Designing a nanobody against a CHC2-type zinc finger protein

The target is a zinc finger CHC2-type domain-containing protein from Alphaproteobacteria bacterium BRH_c36, and the sequence used here may be just one domain of it.

Target sequence: MVRAMKRTTTMTVLDNIKASVPIDIALAHYGITLKVSGNRLTGVCPIHHGSNKRAFVVSADRRAWYCFGDCRRGGSVLDLVMTLENCSLSEAGDRLADRYGVKP

The binder is a 116-residue nanobody (VHH), starting from this sequence: EVKLVESGGGLVQPGGSLRLSCAASGSISDFIAVGWYRQTPGKQRDLVADIVFGTLINYGDSVKGRFTISRDNTKNTVYLQMNSLKPEDTAVYYCYGNDDDMRVYWGQGTQVTVSS

The two are predicted to dock like this:
């Protein structure tokens, strides 16, 4: 299977969500606002809620996040919703697609 | 699924240098983070250096200015150049990676010993 053939219906939907829903927009759903820091965004980690106001970083293109605090991990907007809402990947995809109008 | 394998550890005198390599069994170009931790017996793993989002480089306070992290995506390899080594740098050094699906990968570790 070559790389171009990985564009199945399921992968296309999840890929569209990652490309279409910026992490800062997704966080606004939870009432979370990040600060601009250069070309990135920073703030308190919404996952572990530590005291470091710069522990949570969002990439310049807003498609990836990383926590430099106790989490020491990162992910996509899908991983963020899975973690914050304690749901499966499928549920996170469905919720994000419905919430932000993302089509296959 | 990626496996990480460290190499380049060993015994070195204070003030010396070592270069660690971490070879990945698959692509790391899409990883959110790659880097190095170290651990001494009885202590937690401490960050040595990492590269986040491909360009954001962080160092632990005790190694800043002496260590340099780099990566070669075409070889799927992460490097740690360690200069001006001190006895307190003695530890097992672990390569790690965080892919874009929240998976975290750890290598088996390589021993670095700095002693007279």
């Amino acid at each position: 299977m070559v790389r171009a053939m990985k564009r199945t219906t399921t992968m296309t939907v999840l890929d569209n969500i990652k490309a279409s829903v910026p992490i800062d927009i997704a966080l606004a759903h939870y009432g979370i606002t990040l600060k601009v820091s250069g070309n990135r965004l920073t703030g308190v980690c919404p996952i572990h809620h530590g005291s470091n106001k710069r522990a949570f970083v969002v990439s310049a293109d807003r498609r990836a996040w990383y926590c430099f605090g106790d989490c020491r991990r990162g992910g996509s907007v899908l991983d963020l919703v899975m973690t914050l809402e304690n749901c499966s990947l499928s549920e996170a995809g469905d919720r994000l697609a419905d919430r932000y109008g993302v089509k296959p | 699924e990626v496996k990480l394998v460290e190499s380049g550890g060993g015994l070195v005198q204070p003030g010396g240098s070592l270069r660690l390599s971490c070879a990945a069994s698959g692509s790391i170009s899409d990883f959110i983070a790659v880097g190095w931790y170290r651990q001494t017996p009885g202590k937690q793993r401490d960050l040595v250096a990492d590269i986040v989002f491909g360009t954001l480089i962080n160092y632990g306070d005790s190694v800043k200015g002496r260590f340099t992290i780099s990566r070669d995506n075409t070889k799927n390899t992460v490097y740690l150049q360690m200069n001006s080594l001190k006895p307190e740098d003695t530890a097992v050094y672990y390569c790690y990676g965080n892919d874009d699906d929240m998976r975290v990968y750890w290598g088996q570790g390589t021993q670095v010993t700095v002693s007279s």

The site lies mostly on the target's strands, which contribute Arg40, Val57, Val58, Trp65, Tyr66, Arg72, Arg73, Gly74 and Gly75. Loops add Ser59, Ala64, Phe68 and Ser76, and helices add Lys18 and Asp79. Numbering runs sequentially along each chain and follows no antibody scheme.

Nothing here is measured at the bench: all structures and binding effects are computed predictions. Each round makes one substitution in the best design so far, beginning with the starting nanobody, which the model cannot place reliably on the target.

1. Scoring of N98T, in CDR3, places it below the starting design in predicted binding. Threonine trades the asparagine's amide for a hydroxyl and branches close to the backbone. Neither version settles into a trustworthy binding mode, so there are no contacts to explain the drop. Asn98 stays.

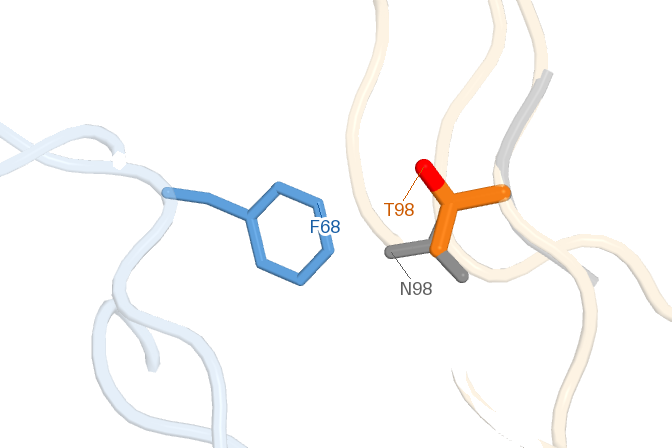
N98T near target Phe68, with the old binder laid onto the new pose; in the close-ups the old side chain is gray, the new one orange and target residues blue. Each close-up shows one of several predicted models, with close polar atoms joined by dashes; the discussion ignores those that don't recur across predictions.

2. For M102Q, also in CDR3, the computed verdict is inconsequential. Glutamine is more polar than methionine but has roughly the same reach. The nanobody's placement remains uncertain with either, so this says little about what surrounds the position. Met102 is retained.

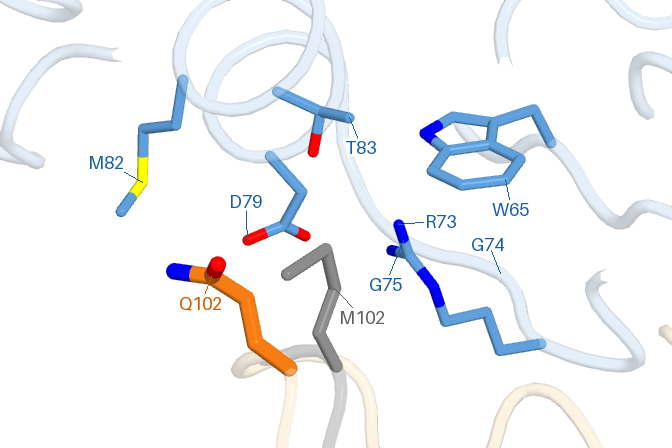
M102Q with target Trp65, Arg73, Gly74, Gly75, Asp79, Met82 and Thr83.

3. Following F53W, in CDR2, the complex is predicted to be less stable. Tryptophan keeps the aromatic character while adding a second ring and a polar NH. The extra bulk may be unwelcome, but without a dependable structure for either design, that is a guess. Phe53 stays.

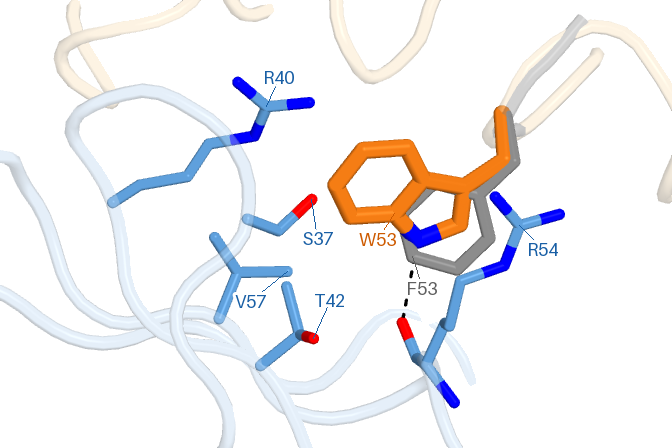
F53W with target Ser37, Arg40, Thr42, Arg54 and Val57, the old binder laid onto the new pose.

4. L56N, in CDR2, scores below the best design so far in the prediction. A hydrophobic side chain gives way to a polar one of similar size, which is generally harder to bury without hydrogen-bond partners. The binding mode is unresolved before and after, so no particular contact can be blamed. Leu56 is kept.

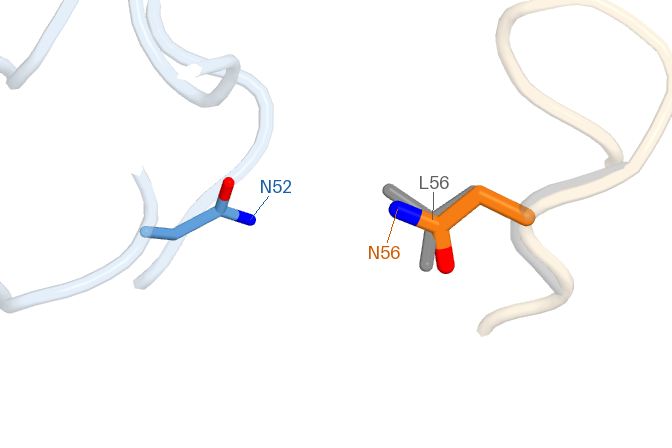
L56N near target Asn52, with the old binder laid onto the new pose.

5. The predicted verdict on T55D, in CDR2, is beneficial. With Thr55 the nanobody has no well-defined position on the target. With Asp55 it has one, and the new carboxylate forms a salt bridge with target Arg40. A charge pair is more selective about its partner than a neutral hydroxyl, so it plausibly helps fix the loop in one orientation. T55D is carried forward.

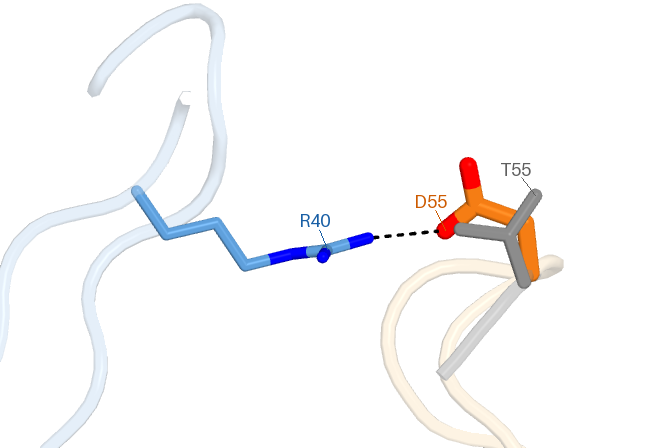
T55D and target Arg40.

6. After I32L, in CDR1, the modelled complex is about equally stable. Ile32 rests against target Ala64, Tyr66, Gly74 and Gly75, and leucine keeps all of these except Tyr66. Glycines have no side chain, so they leave a shallow surface that either isomer can apparently cover. With nothing gained, Ile32 stays.

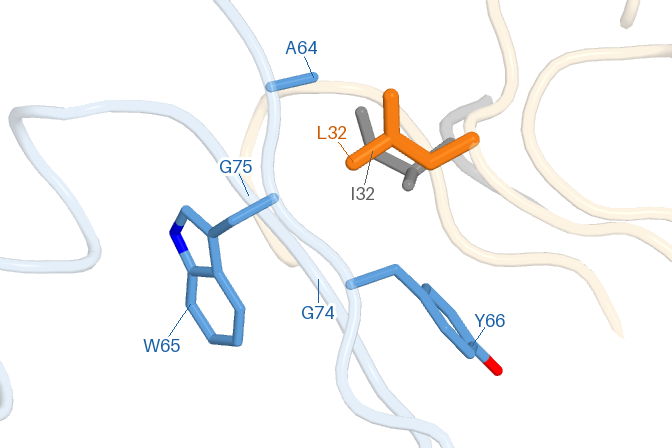
I32L with target Ala64, Trp65, Tyr66, Gly74 and Gly75.

7. Scoring of M102S, in CDR3, puts its predicted binding far above the best design so far. Met102 lies against target Trp65, Arg73 and Asp79. Serine gives up Trp65 and still touches Asp79, but now hydrogen-bonds to Arg73 and to the backbone of Gly74. An unfavorable approach between binder Asp101 and target Asp79 also disappears.

The likely lesson is that this spot suits a short hydroxyl, which can pair with polar groups close at hand, better than a long hydrophobic chain. That would also fit the lack of benefit from the longer glutamine in round 2, though that design had no reliable structure. M102S is carried forward.

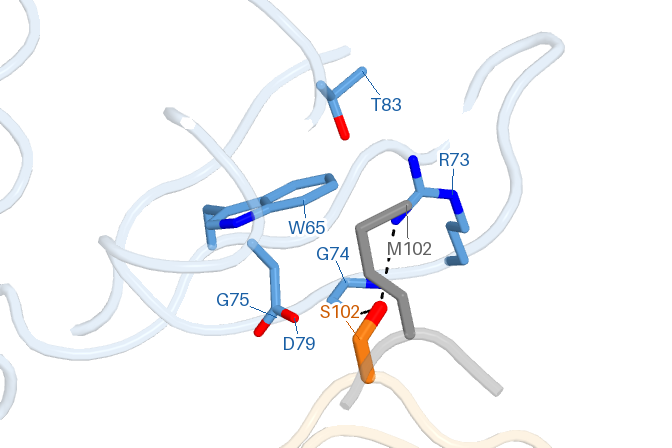
M102S with target Trp65, Arg73, Gly74, Gly75, Asp79 and Thr83.

8. D100Y, in CDR3, is computed to be beneficial. Asp100 only grazes target Ser76 and Asp79. Tyr100 sits against target Ala64 and makes a backbone-to-backbone hydrogen bond with Ser76. Elsewhere, binder Tyr96 gains a hydrogen bond to target Tyr66, while binder Asp101 moves back close to target Asp79.

A backbone bond doesn't use the tyrosine ring, so part of the gain probably comes from how the loop sits. Removing a negative charge near target Asp79 may help too. D100Y is carried forward.

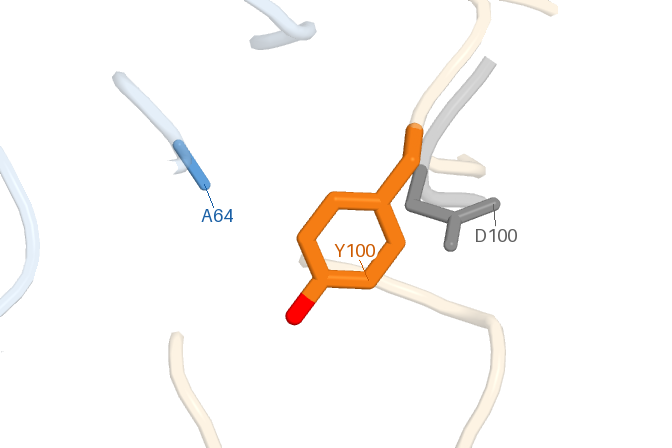
D100Y and target Ala64.

9. Following I32L, now tried with the altered CDR3, predicted stability is again about the same. This time leucine holds on to target Tyr66, Gly74 and Gly75 and lets go of Ala64. Two similar results in different backgrounds suggest that the exact branching of this hydrophobic side chain matters little. Ile32 is retained.

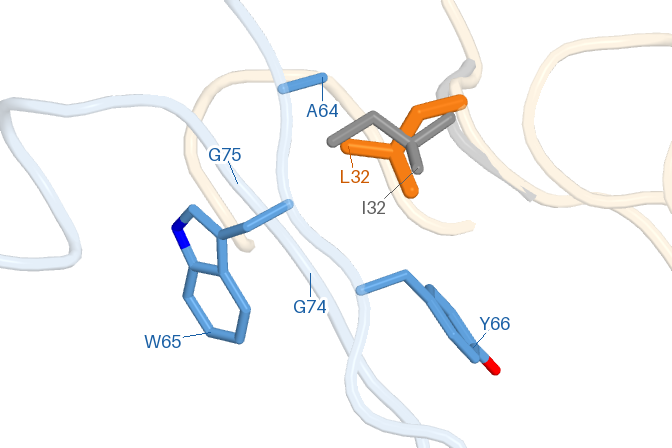
I32L in the updated design, with target Ala64, Trp65, Tyr66, Gly74 and Gly75.

10. F53A, in CDR2, lands far below the best design so far in computed binding. Phe53 spreads across target Val57, Val58, Ser59, Ala64, Trp65 and Tyr66. Once it is cut back to a methyl group, the model can no longer place the nanobody with confidence. The ring appears to be an anchor, filling a largely nonpolar patch that alanine is too small to cover. Phe53 stays.

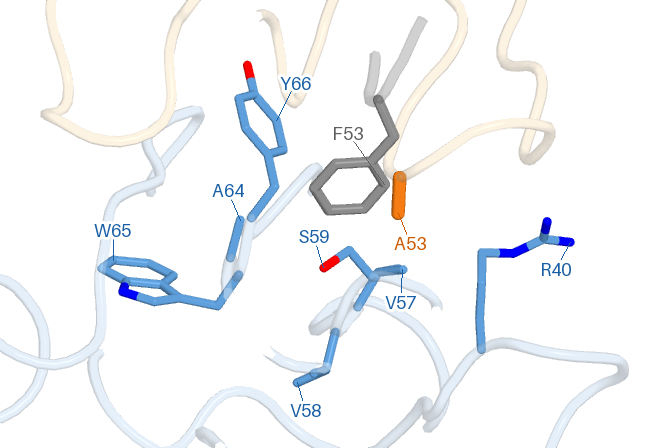
F53A with target Arg40, Val57, Val58, Ser59, Ala64, Trp65 and Tyr66.

11. For F53K, the predicted verdict is strongly detrimental. The defined binding mode is lost again, and with it the phenylalanine's contacts from target Val57 to Tyr66. Lysine has length, but it lacks a flat face and would bring a positive charge to a nonpolar patch near target Arg40. Since tryptophan also fell short in the starting design, the preference seems to be for phenylalanine's particular size and shape. Phe53 is kept.

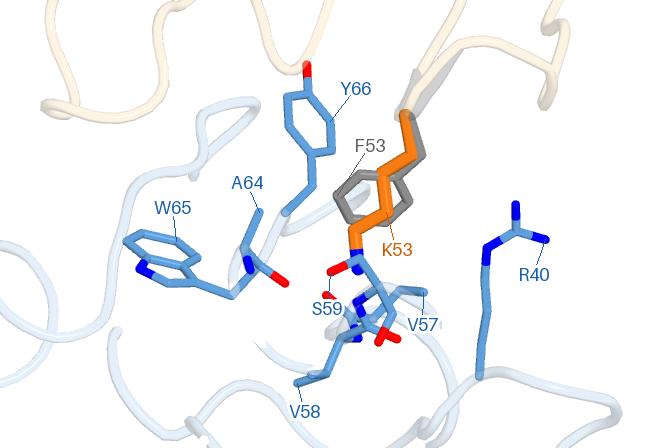
F53K with target Arg40, Val57, Val58, Ser59, Ala64, Trp65 and Tyr66, the variant laid onto the earlier design's pose.

12. With D50R, in CDR2, the complex is expected to be less stable. Asp50 forms a salt bridge with target Arg72. The incoming arginine instead leans on target Tyr66 and Phe68, and binder Tyr96 picks up a hydrogen bond to the backbone of target Arg72. These additions apparently don't repay the loss of the charge pair, and another positive charge is a poor match for this arginine-rich surface. Asp50 stays.

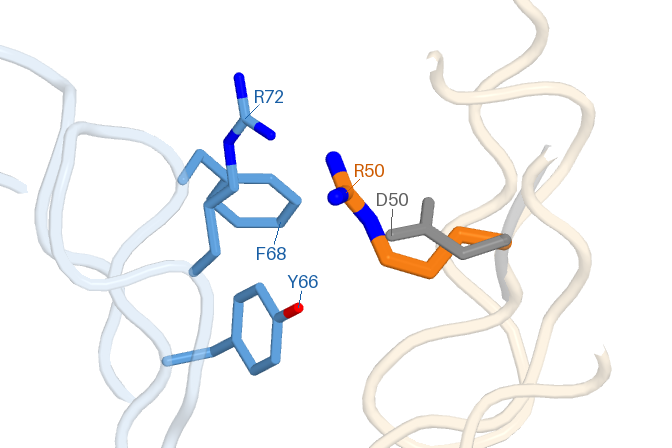
D50R with target Tyr66, Phe68 and Arg72.

13. Scoring of S102Q, in CDR3, places it far below the best design so far in predicted binding. Glutamine still touches target Asp79 and adds a hydrogen bond to it, but loses the serine's bonds to target Arg73 and the Gly74 backbone. Binder Asp101 also moves away from target Asp79, which clearly isn't enough to compensate.

Polarity alone therefore doesn't seem to satisfy this position. Glutamine and methionine, both long, performed alike earlier, and serine beats each of them, probably because its hydroxyl sits at the right distance for those two partners. Ser102 is retained.

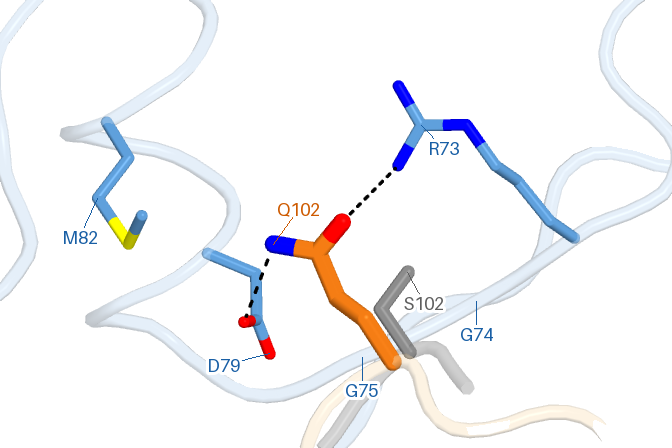
S102Q with target Arg73, Gly74, Gly75, Asp79 and Met82.

14. V52L, in CDR2, is predicted to be detrimental. Val52 touches both target Tyr66 and Phe68, whereas leucine reaches only Tyr66. The losses spread to its neighbors: binder Leu56 and Asn58 come off target Phe68, and the salt bridge from binder Asp50 to target Arg72 breaks. One extra carbon and a different branch point seem enough to unseat this part of CDR2. Val52 stays.

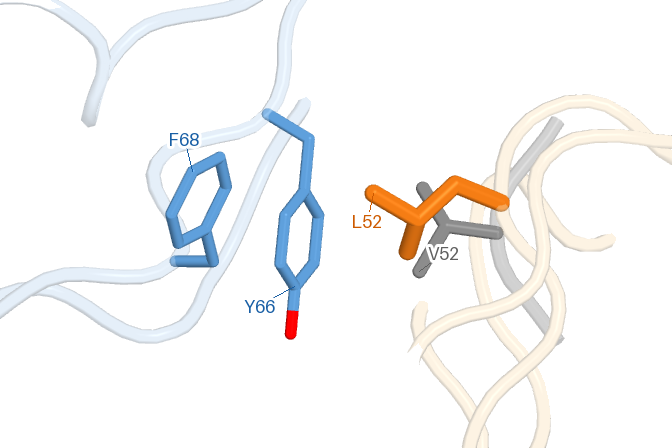
V52L with target Tyr66 and Phe68.

15. Following Y100H, in CDR3, the computed stability is essentially unchanged. Histidine loses the contact with target Ala64, keeps the backbone-to-backbone hydrogen bond with Ser76, and adds another from its own backbone to that serine. The Ala64 contact thus looks replaceable. What both rings share, and the original aspartate lacked, is backbone pairing with Ser76 and the absence of negative charge. Tyr100 is kept.

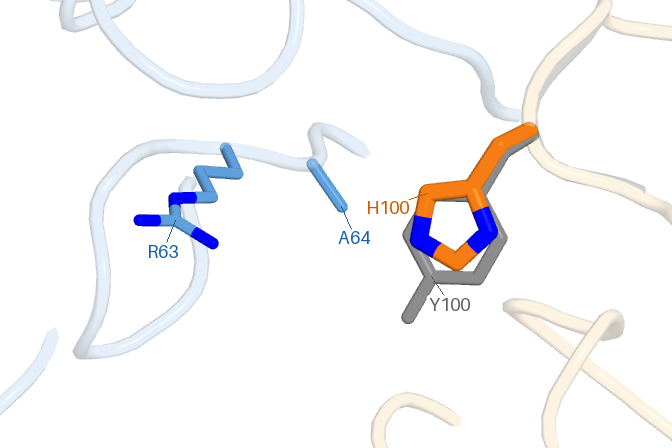
Y100H with target Arg63 and Ala64.

16. D101Y, in CDR3, scores level with the best design so far in the prediction. Asp101 makes a salt bridge with target Lys18 but sits near the like-charged Asp79. Tyrosine avoids that repulsion, hydrogen-bonds to Lys18 and reaches target Met11 and Leu89, while the backbone of binder Tyr100 gains a bond to target Ser76.

Against this, binder Ile32 loses target Tyr66 and Gly74, and binder Asn58 loses target Phe68. The gains at the edge of the site appear to be cancelled by looser packing at its center. Asp101 stays.

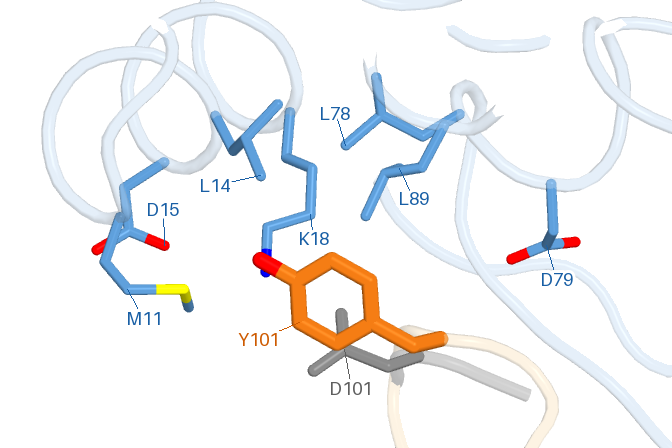
D101Y with target Met11, Leu14, Asp15, Lys18, Leu78, Asp79 and Leu89.

17. The computed verdict on V52M, in CDR2, is strongly detrimental. Methionine touches target Tyr66 and Phe68 just as valine does, and binder Asn98 even gains contact with Tyr66. However, binder Phe53 loses target Val58, and binder Leu56 and Asn58 again part from target Phe68. As with leucine, a larger side chain seems to keep contacts of its own while holding its neighbors off the target. Val52 is retained.

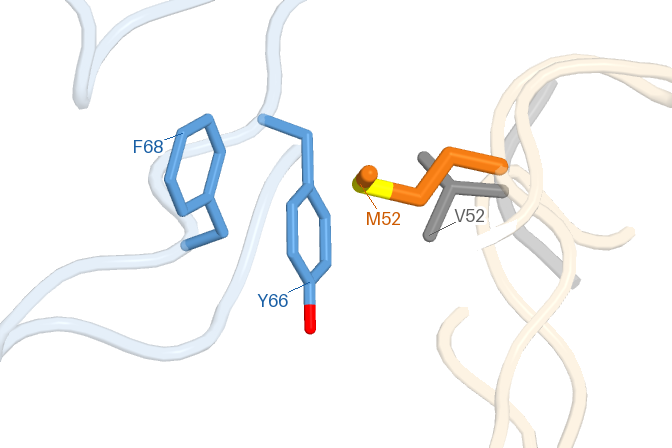
V52M with target Tyr66 and Phe68.

18. After D101E, in CDR3, the complex is predicted to be equally stable. The longer glutamate preserves the salt bridge with target Lys18 and is no longer close to target Asp79. That looks like an improvement, yet the contacts don't explain why none appears. The repulsion may simply be mild, which would fit the tyrosine result. Asp101 is kept.

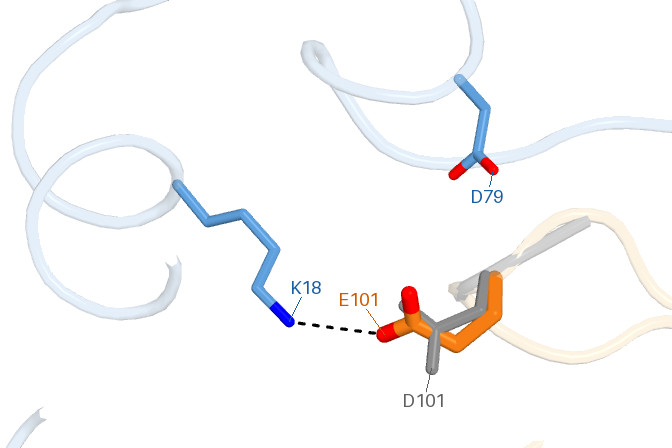
D101E with target Lys18 and Asp79.

19. Scoring of N98S, in CDR3, puts it below the best design so far in expected binding. Asn98 lies against target Arg73 and Gly74 and hydrogen-bonds to the Gly74 backbone. Serine keeps the bond but loses the packing. The amide seems to supply both at once, which may also be why threonine did worse in round 1, although no reliable structure backs that comparison. Asn98 stays.

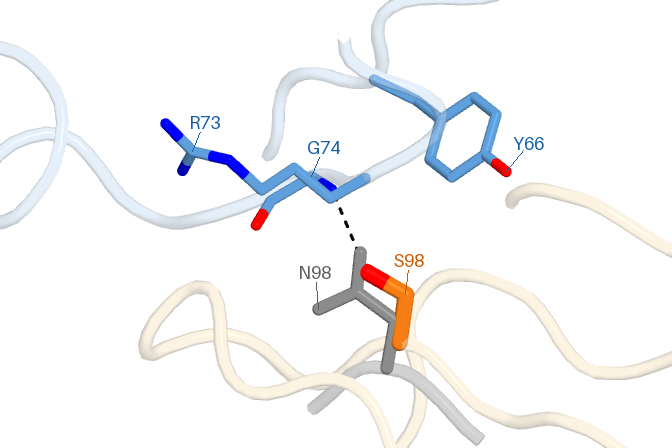
N98S with target Tyr66, Arg73 and Gly74.

The best design overall is the one from round 8, combining T55D, M102S and D100Y. Its predicted binding is far better than that of the starting nanobody, and its interface is modelled with confidence.

Final sequence: EVKLVESGGGLVQPGGSLRLSCAASGSISDFIAVGWYRQTPGKQRDLVADIVFGDLINYGDSVKGRFTISRDNTKNTVYLQMNSLKPEDTAVYYCYGNDYDSRVYWGQGTQVTVSS

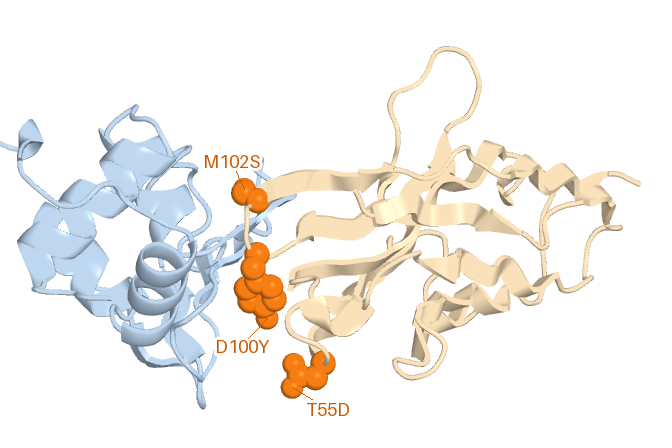
The whole final complex, with the target pale blue, the binder pale orange and the side chains that differ from the start as orange spheres.

So what does this target want from a binder? In CDR2, the predictions favor Phe53 on the patch around target Val57, Ala64 and Trp65, with a compact Val52 that lets binder Leu56 and Asn58 reach target Phe68. They also favor acidic residues on either side, Asp50 facing target Arg72 and Asp55 facing target Arg40. In CDR1, either isoleucine or leucine serves at position 32.

In CDR3, they favor short polar side chains along target Arg73 and Gly74: asparagine at 98 and especially serine at 102. Position 100 does well with tyrosine or histidine, its backbone paired with target Ser76. Position 101 is forgiving, accepting aspartate, glutamate or tyrosine, each of which engages target Lys18.

The changes they disfavor are replacing Phe53, enlarging Val52, reversing the charge at 50, swapping Asn98 for serine or threonine, and putting a long side chain at 102. Asparagine at 56 also fares worse, though it was tried only before the binding mode was defined.